The target is a PDZ/DHR/GLGF domain protein from Ancylostoma.

Target sequence: MSYETISVRMNRSDPSIRWGFTLRQQGNRIVVATVDRDSLSDKAGMKSGDEVDTVCGRNAVNMSVNEANSIVDSSYQEVHFNLRRWALSQLFRAETN

Starting nanobody, numbered sequentially along the chain: QVQLQESGGGLVQAGGSLRLSCAASGTTSGIFLYGWYRQAPGKERELVAGIVNDNLTHYADSVKSRFTISRDNAKNTVYLQMNSLKPEDTAVYYCAAKDRSNPNKFYWGQGTQVTVSS

Predicted complex (target, then binder):
């Protein structure tokens, strides 16, 4: 299997608490660009390079990163993501022997 | 379908620098991985540098700190900046890519020769 699916949920009591991640557009997909160390997103298991399959229940394929950010920004207490995480060691393996 | 074309290879003296380019064309919107591989005579093709989703880079130990992979999404081009070149870097360098729709398949360029003289 070239990737695994990761479900990440995080909660906050106050909108002034940052989630600790940033998103970037890559083609028709949204990718996690950064995850701040020890942030809510780091503790929830989000990693830089994860592709977003869903954001707060919404299909993120063909979604603009601006729309995804709006969904996250309008959330108060909880966000959740279904993420695709590529298995890097397998991905770069070229045929040998 | 994706086509890859390398350029920038050549003859360079040890200690020198060279920048390889790989232009991608065709259906490129699904490409999530680019890699540079090399193959010297009598050896197997080996990974040199790779980049996934613009920000996950990986380097072979033999080239770490000397080579840098980068990409320019506006030009659908990936680069390999090669510094402090050594004779053992002599090889044919291949650009590779993967599309999300078939992540087990590599698309390969035809290769560009890099020769590092002592």
């Amino acid at each position: 299997m070239s990737y695994e699916t990761i479900s990440v949920r995080m909660n906050r009591s106050d909108p002034s608490i940052r989630w600790g991640f940033t998103l970037r557009q890559q083609g028709n997909r949204i990718v996690v660009a950064t995850v701040d160390r020890d942030s809510l997103s780091d503790k929830a298991g989000m990693k830089s390079g994860d592709e977003v399959d869903t954001v707060c229940g919404r299909n993120a394929v063909n979604m603009s990163v601006n729309e995804a950010n709006s969904i996250v920004d309008s959330s108060y207490q909880e966000v959740h993501f279904n993420l695709r995480r590529w298995a890097l060691s397998q991905l770069f393996r070229a045929e040998t022997n | 379908q994706v086509q890859l074309q390398e350029s920038g290879g050549g003859l360079v003296q040890a200690g020198g620098s060279l920048r390889l380019s790989c232009a991608a064309s065709g259906t490129t919107s699904g490409i999530f991985l680019y890699g540079w591989y090399r193959q010297a005579p009598g050896k197997e093709r080996e990974l040199v540098a790779g980049i996934v989703n613009d920000n996950l880079t990986h380097y072979a130990d033999s080239v770490k700190s000397r080579f840098t992979i980068s990409r320019d999404n506006a030009k659908n081009t990936v680069y390999l900046q090669m510094n402090s070149l050594k004779p053992e870097d002599t090889a044919v360098y291949y650009c590779a890519a993967k599309d999300r729709s078939n992540p087990n398949k590599f698309y390969w360029g035809q290769g560009t020769q890099v020769t590092v003289s002592s």

All structures and outcomes here come from computer predictions, not measurements.

Problem 1. In the binder's CDR3, K98 lies against target L91 and hydrogen-bonds to its backbone. What does K98R do to the starting design, the first baseline?

Solution. Predicted affinity is far lower, and no reliable binding arrangement emerges. Arginine keeps the charge, but its broader tip may not fit where lysine meets the backbone.

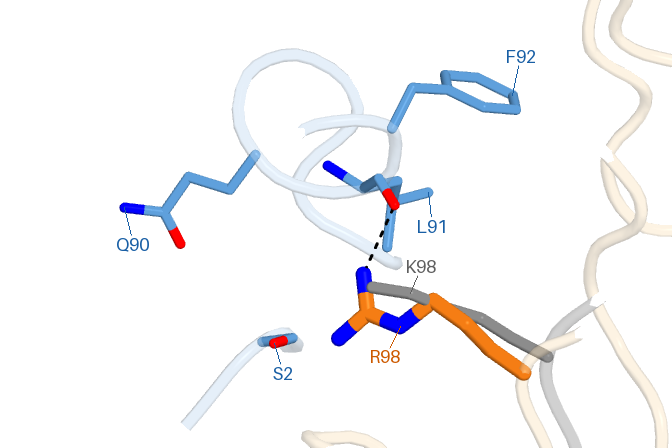
K98R near target Q90, L91 and F92, with the old side chain gray, the new one orange and target residues blue. Here and below, any dashes link polar atoms that lie close in one sampled model; only those that persist from model to model count as bonds in the text.

Problem 2. Binder L56, in CDR2, rests against target G49 and L88. How does L56N fare?

Solution. The modelled interface improves, making this the baseline. N56 still meets L88, while binder N55 takes up G49, losing its hydrogen bond to target A33, and binder H58 reaches target F92. A polar side chain may suit this border between loop and hydrophobic helix.

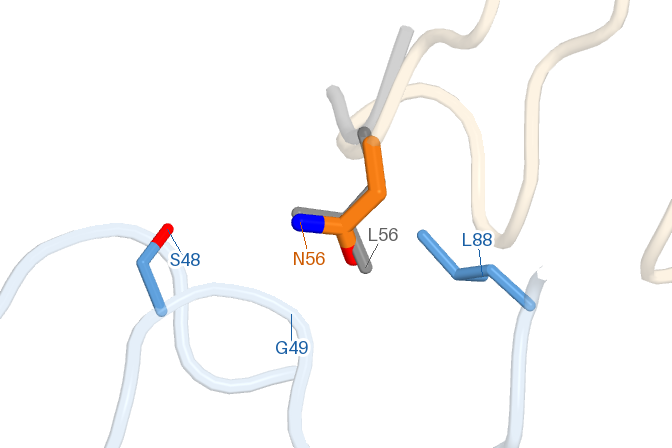
L56N beside target S48, G49 and L88.

Problem 3. Binder H58 contacts target F92, and D99 has no lasting partner. Binder R100 forms a salt bridge with target E51, hydrogen-bonds to Q26, and lies against W86 and the like-charged R29. What follows from H58L/D99T/R100Y?

Solution. The variant is predicted to bind much more weakly. The binder shifts, putting L58 against target L88 and S89 and Y100 against R24 and V31, with T99 unengaged. Losing the salt bridge may hurt, but the replacements cannot be separated.

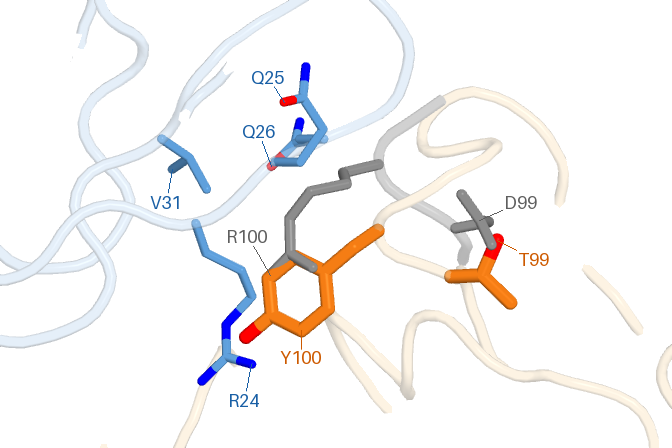
R100Y and D99T near target R24, Q26 and V31, with the old binder laid onto the new pose.

Problem 4. Binder N55 hydrogen-bonds to target S48 and touches G49, while R100 pairs with target E51. What about N55D/R100Y?

Solution. The pair is predicted to destabilize the complex severely, leaving its geometry uncertain. Aspartate cannot donate hydrogen bonds as asparagine does, which could compound the loss of arginine.

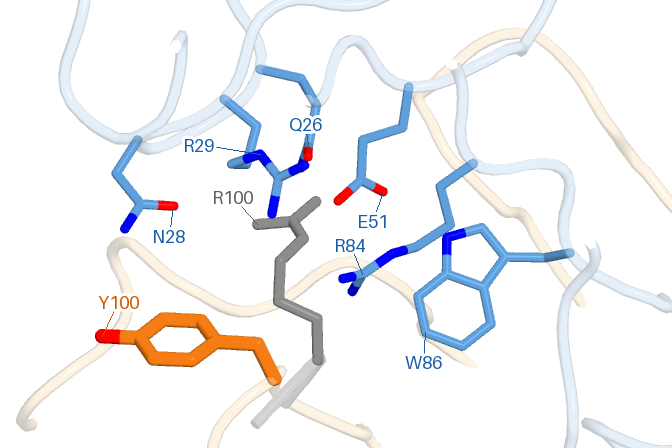
R100Y near target R29, E51 and W86, overlaid on the baseline pose.

Problem 5. Binder F32, in CDR1, sits against target W86 and L91, and R100 also touches W86. How does F32Y/R100S compare?

Solution. Predicted binding falls sharply, with no dependable placement. Serine is too short to mimic arginine, and tyrosine brings a hydroxyl to a hydrophobic contact; either could be responsible.

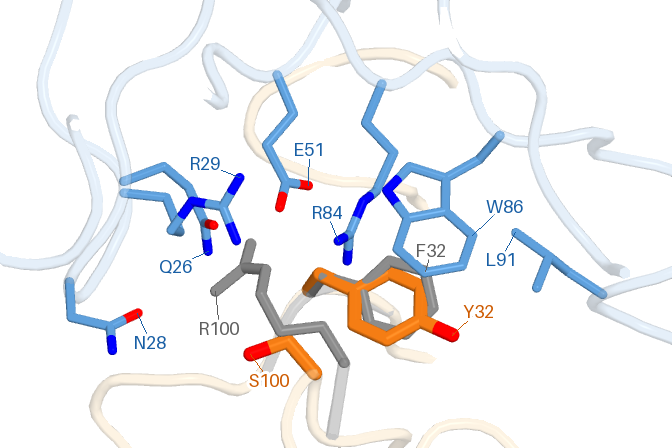
R100S and F32Y near target E51, W86 and L91, overlaid on the baseline pose.

Problem 6. Binder Y34 grazes target F92, R100 pairs with target E51, and F106 covers target F92, R93 and A94. What does Y34L/R100Y/F106Q bring?

Solution. The modelled interface deteriorates badly. In a shifted pose, Y100 meets target Q26, R29 and E51, while L34 and Q106 make only glancing contacts. Binder L33 and Y37 lose their hold on target F92, which may contribute.

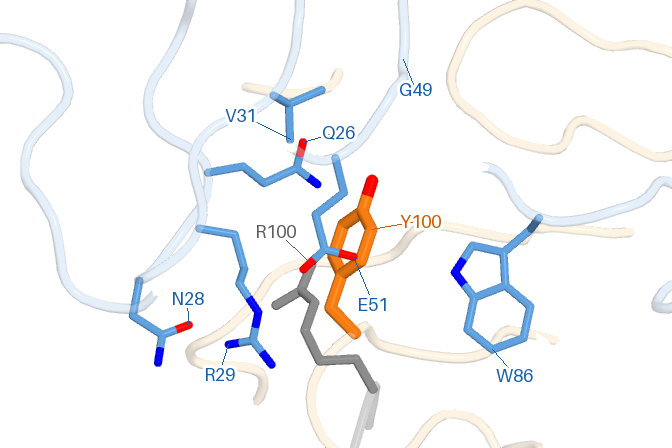
R100Y among target Q26, R29 and E51.

Problem 7. Binder R100 engages target Q26 and E51 but sits near the positive R29. What does R100Y do alone?

Solution. It is predicted to diminish binding greatly, and no convincing complex forms. In this baseline, arginine's polar bonds apparently outweigh any repulsion from R29.

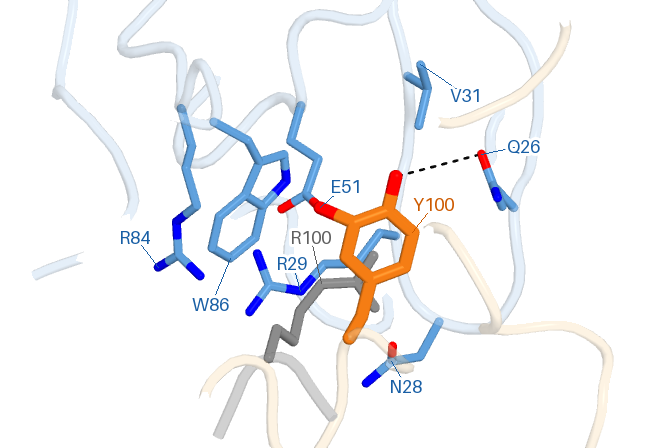
R100Y near target Q26, R29, E51 and W86.

Problem 8. Binder G50 lightly touches target F92. Binder N53 contacts target V31 and hydrogen-bonds with R24, G49 and E51, the salt-bridge partner of R100. How does G50V/N53L/R100Y perform?

Solution. Predicted affinity drops steeply, and the binder has no trustworthy position. Leucine cannot make asparagine's side-chain hydrogen bonds and valine may crowd F92, though R100Y alone could account for the result.

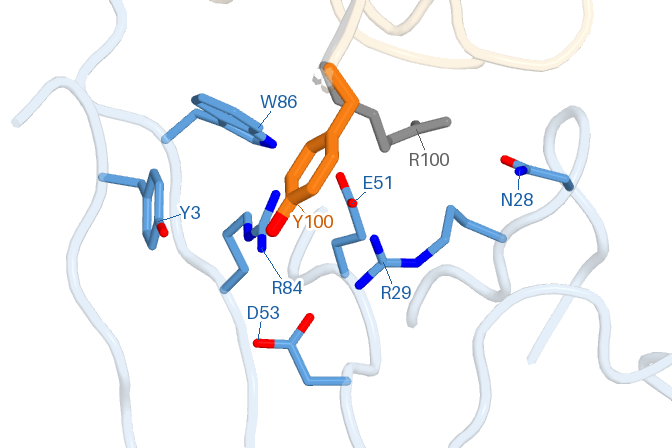
R100Y near target R29, E51 and W86, overlaid on the baseline pose.

Problem 9. Binder N53 and R100 both bond to target E51. What happens with N53G/R100Y?

Solution. This design is predicted to bind more weakly, though the loss is smaller than with R100Y alone. The binder moves: Y100 contacts target Q26, V31, E51 and W86 and hydrogen-bonds to the G49 backbone. Glycine may free room for the ring, which now occupies surface N53 had used.

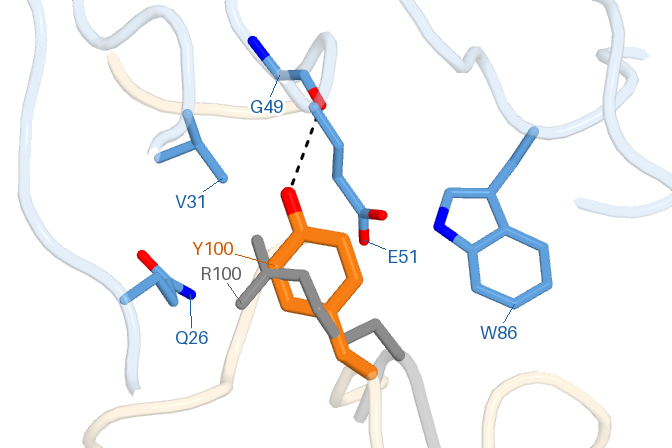
R100Y near target Q26, V31, G49 and E51, with the old binder laid onto the new pose.

Problem 10. Binder Y34, in CDR1, only brushes target F92. Does Y34M matter?

Solution. Predicted affinity is essentially unchanged, so the baseline stays. M34 finds no consistent partner, and binder F32 and L33 slide from target L91 and F92 toward Q90. The tyrosine ring seems dispensable here.

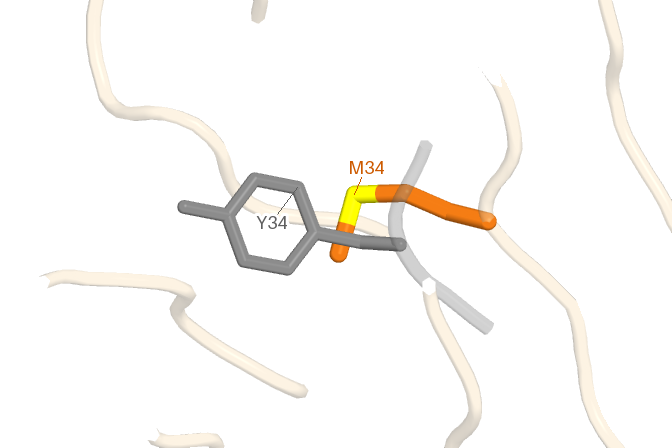
Y34M, with no target residue close enough to draw.

Problem 11. Binder N53 bonds with target R24, G49 and E51, and H58 leans on target F92. What is the effect of N53G/H58L?

Solution. Modelled binding holds about level, and neither replacement is kept. After a shift, G53 just reaches target G49 and L58 meets L91 and F92. New hydrophobic contact may offset the lost hydrogen bonds.

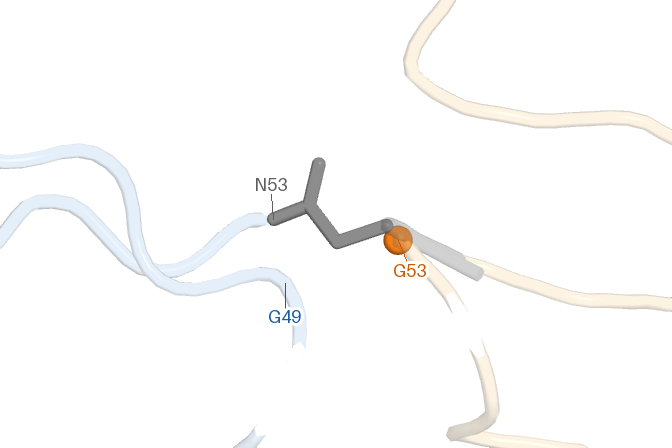
N53G near target G49, with the old binder laid onto the new pose.

Problem 12. Binder Y34 skims target F92, while N53 and R100 hold target E51. What comes of Y34M/N53G/R100Y?

Solution. The trio is predicted to bind far more tightly and becomes the baseline. The binder repositions, with Y100 against target R24 and V31, D54 against T34, and F32 leaving W86 and L91 for G49. M34 and G53 make only faint contacts.

Only Y34M separates this design from round 9, yet it changed little alone, so the replacements appear interdependent. Perhaps less bulk at 34 and 53 lets the ring settle on the target's strands; methionine's own contacts do not explain the gain.

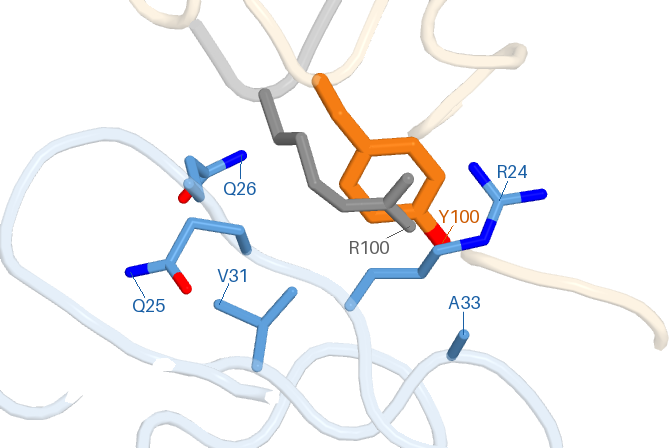
R100Y near target R24, Q26 and V31, with the old binder laid onto the new pose.

Problem 13. Binder N56 now touches target K47 and L88 and hydrogen-bonds to the S48 backbone, while Y100 lies on target R24 and V31. How does N56K/Y100N fare?

Solution. The modelled complex is much less stable. K56 has no persistent contact, and N100 hydrogen-bonds to R24 but gives up V31 as the pose changes. Lysine may be repelled by K47, and asparagine offers less surface than a ring.

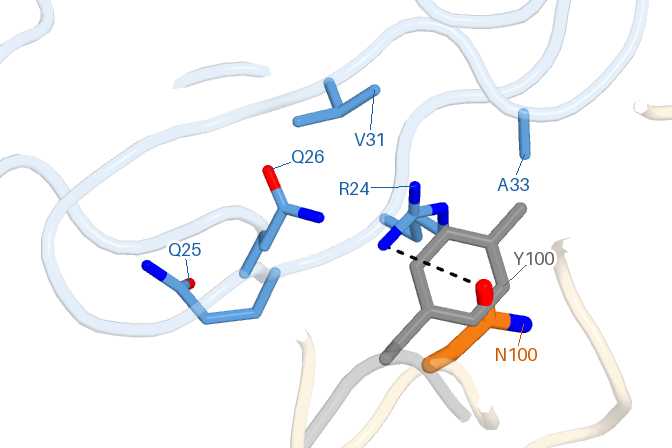
Y100N beside target R24 and V31.

Problem 14. Binder I51 grazes target F92, D54 touches target T34 and hydrogen-bonds to S48, and F106 spans target F92 to A94. What does I51S/D54L/F106T do?

Solution. Predicted affinity is much lower, and the binder docks differently. L54 meets target V31, while S51 and T106 hardly reach the target. Plausible causes include the lost S48 bond and, since position 51 usually supports the nanobody core, a loosened CDR2.

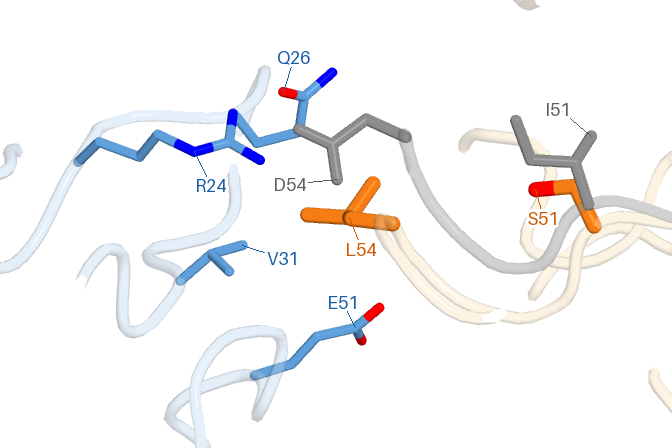
D54L and I51S near target R24, Q26, V31 and E51, with the old binder laid onto the new pose.

Problem 15. In CDR1, binder G30 brushes target R24 and L33 nestles against target L91 and F92. What about G30S/L33P?

Solution. These replacements are predicted to diminish binding drastically, and no credible pose remains. Proline removes leucine's hydrophobic reach, and both changes restrict the backbone, possibly distorting the loop.

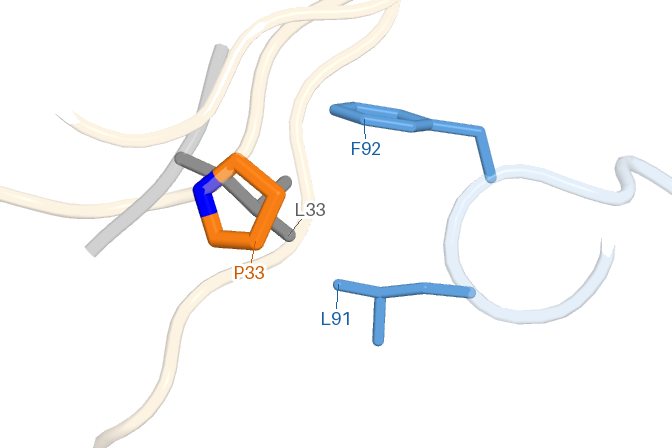
L33P next to target L91 and F92.

Problem 16. Binder D54 contacts target T34 and hydrogen-bonds to S48, and H58 rests on target L88. How does D54N/H58L compare?

Solution. The pair is predicted to boost binding and is carried forward as the baseline. N54 keeps both contacts and adds a hydrogen bond to the target's V35 backbone, while L58 covers L88 and S89. A neutral amide may suit a site near target D36, and leucine the helix surface, but neither is tested alone.

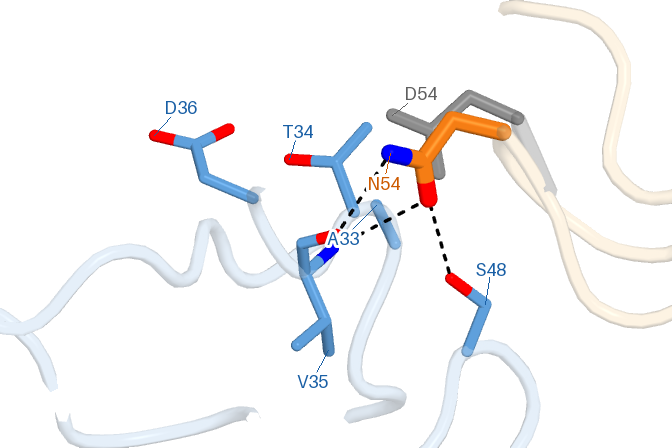
D54N among target T34, V35, D36 and S48.

Problem 17. Binder G50 makes only slight contact with target F92. What happens with G50Q?

Solution. The modelled interface deteriorates markedly. Q50 presses against F92, but binder V52 loses that contact and Y37 loses its hydrogen bond to the F92 backbone. The glycine probably leaves space that the target's ring needs.

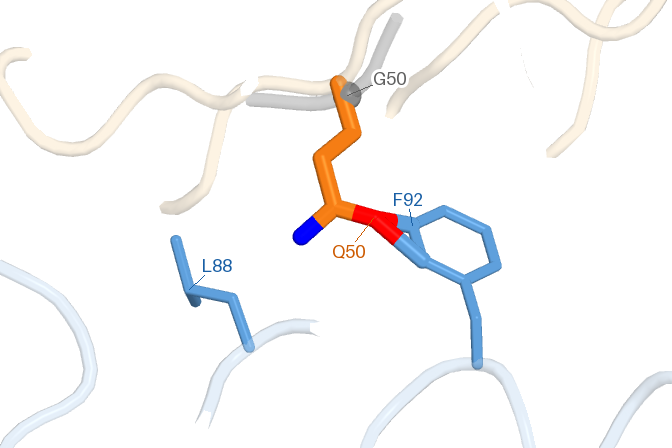
G50Q beside target L88 and F92.

Problem 18. Binder S29 lightly meets target R24, and M34 just reaches target F92. What results from S29Y/M34E?

Solution. The variant is predicted to bind far more weakly. Y29 makes a backbone hydrogen bond with R24 and E34 stays marginal, while binder N55 loses its bond to target V35. A charge near F92 may be costly, though the contacts give no clear explanation.

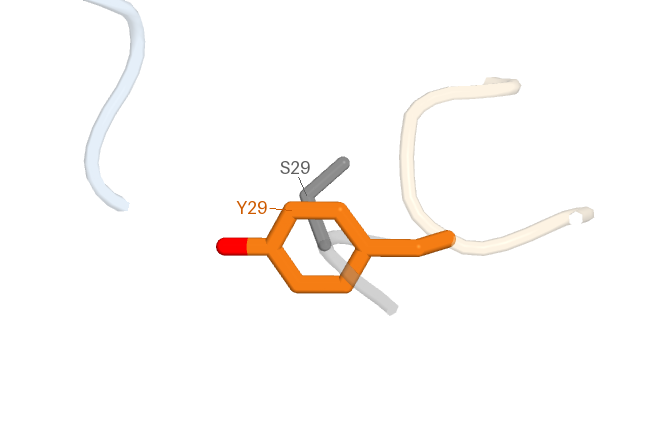
S29Y, with no target residue close enough to draw.

Problem 19. Binder F106, in CDR3, lies across target F92, R93 and A94. What does F106L change?

Solution. Predicted affinity stays about the same, and the baseline stands. L106 keeps only A94, but binder F32 and V52 gain target L91, and K98 bonds to the R93 backbone. These adjustments may compensate for the smaller side chain.

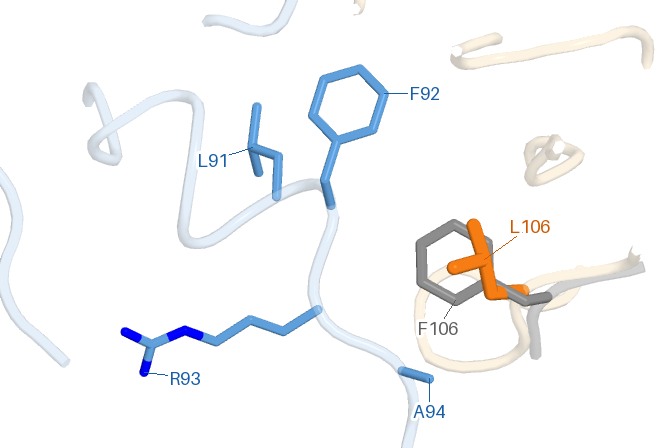
F106L near target F92, R93 and A94.

The best design is that of round 16. It carries Y34M/N53G/D54N/L56N/H58L/R100Y and is predicted to bind far more tightly than the start, with a confidently modelled interface.

Its sequence: QVQLQESGGGLVQAGGSLRLSCAASGTTSGIFLMGWYRQAPGKERELVAGIVGNNNTLYADSVKSRFTISRDNAKNTVYLQMNSLKPEDTAVYYCAAKDYSNPNKFYWGQGTQVTVSS

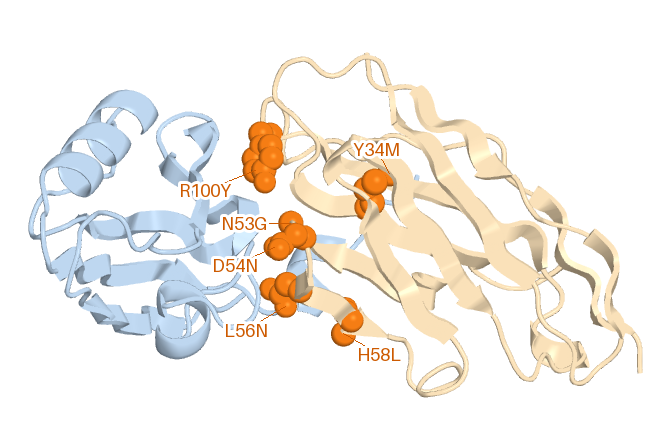
The whole final complex, with the target pale blue, the binder pale orange and side chains that differ from the start as orange spheres.

The predictions favor a hydrophobic cradle for the target's L88 to F92 helix, built from binder L33, L47, V52, L58 and F106, with leucine tolerated at 106 and glycine leaving room at 50. Binder K98 and Y37 secure the backbone of target L91 and F92. Along target T34, V35 and S48, neutral hydrogen-bonding side chains are favored, supplied by asparagines at binder 54, 55 and 56. Target R24 and V31 suit a tyrosine at binder 100, but in these designs only alongside both M34 and G53.

The predictions argue against arginine at binder 98, glutamine at 50, and removing R100 without those supporting changes. Less certainly, because they appear only in combinations, they discourage proline at 33, leucine at 54, and new charges at 34, 55 or 56.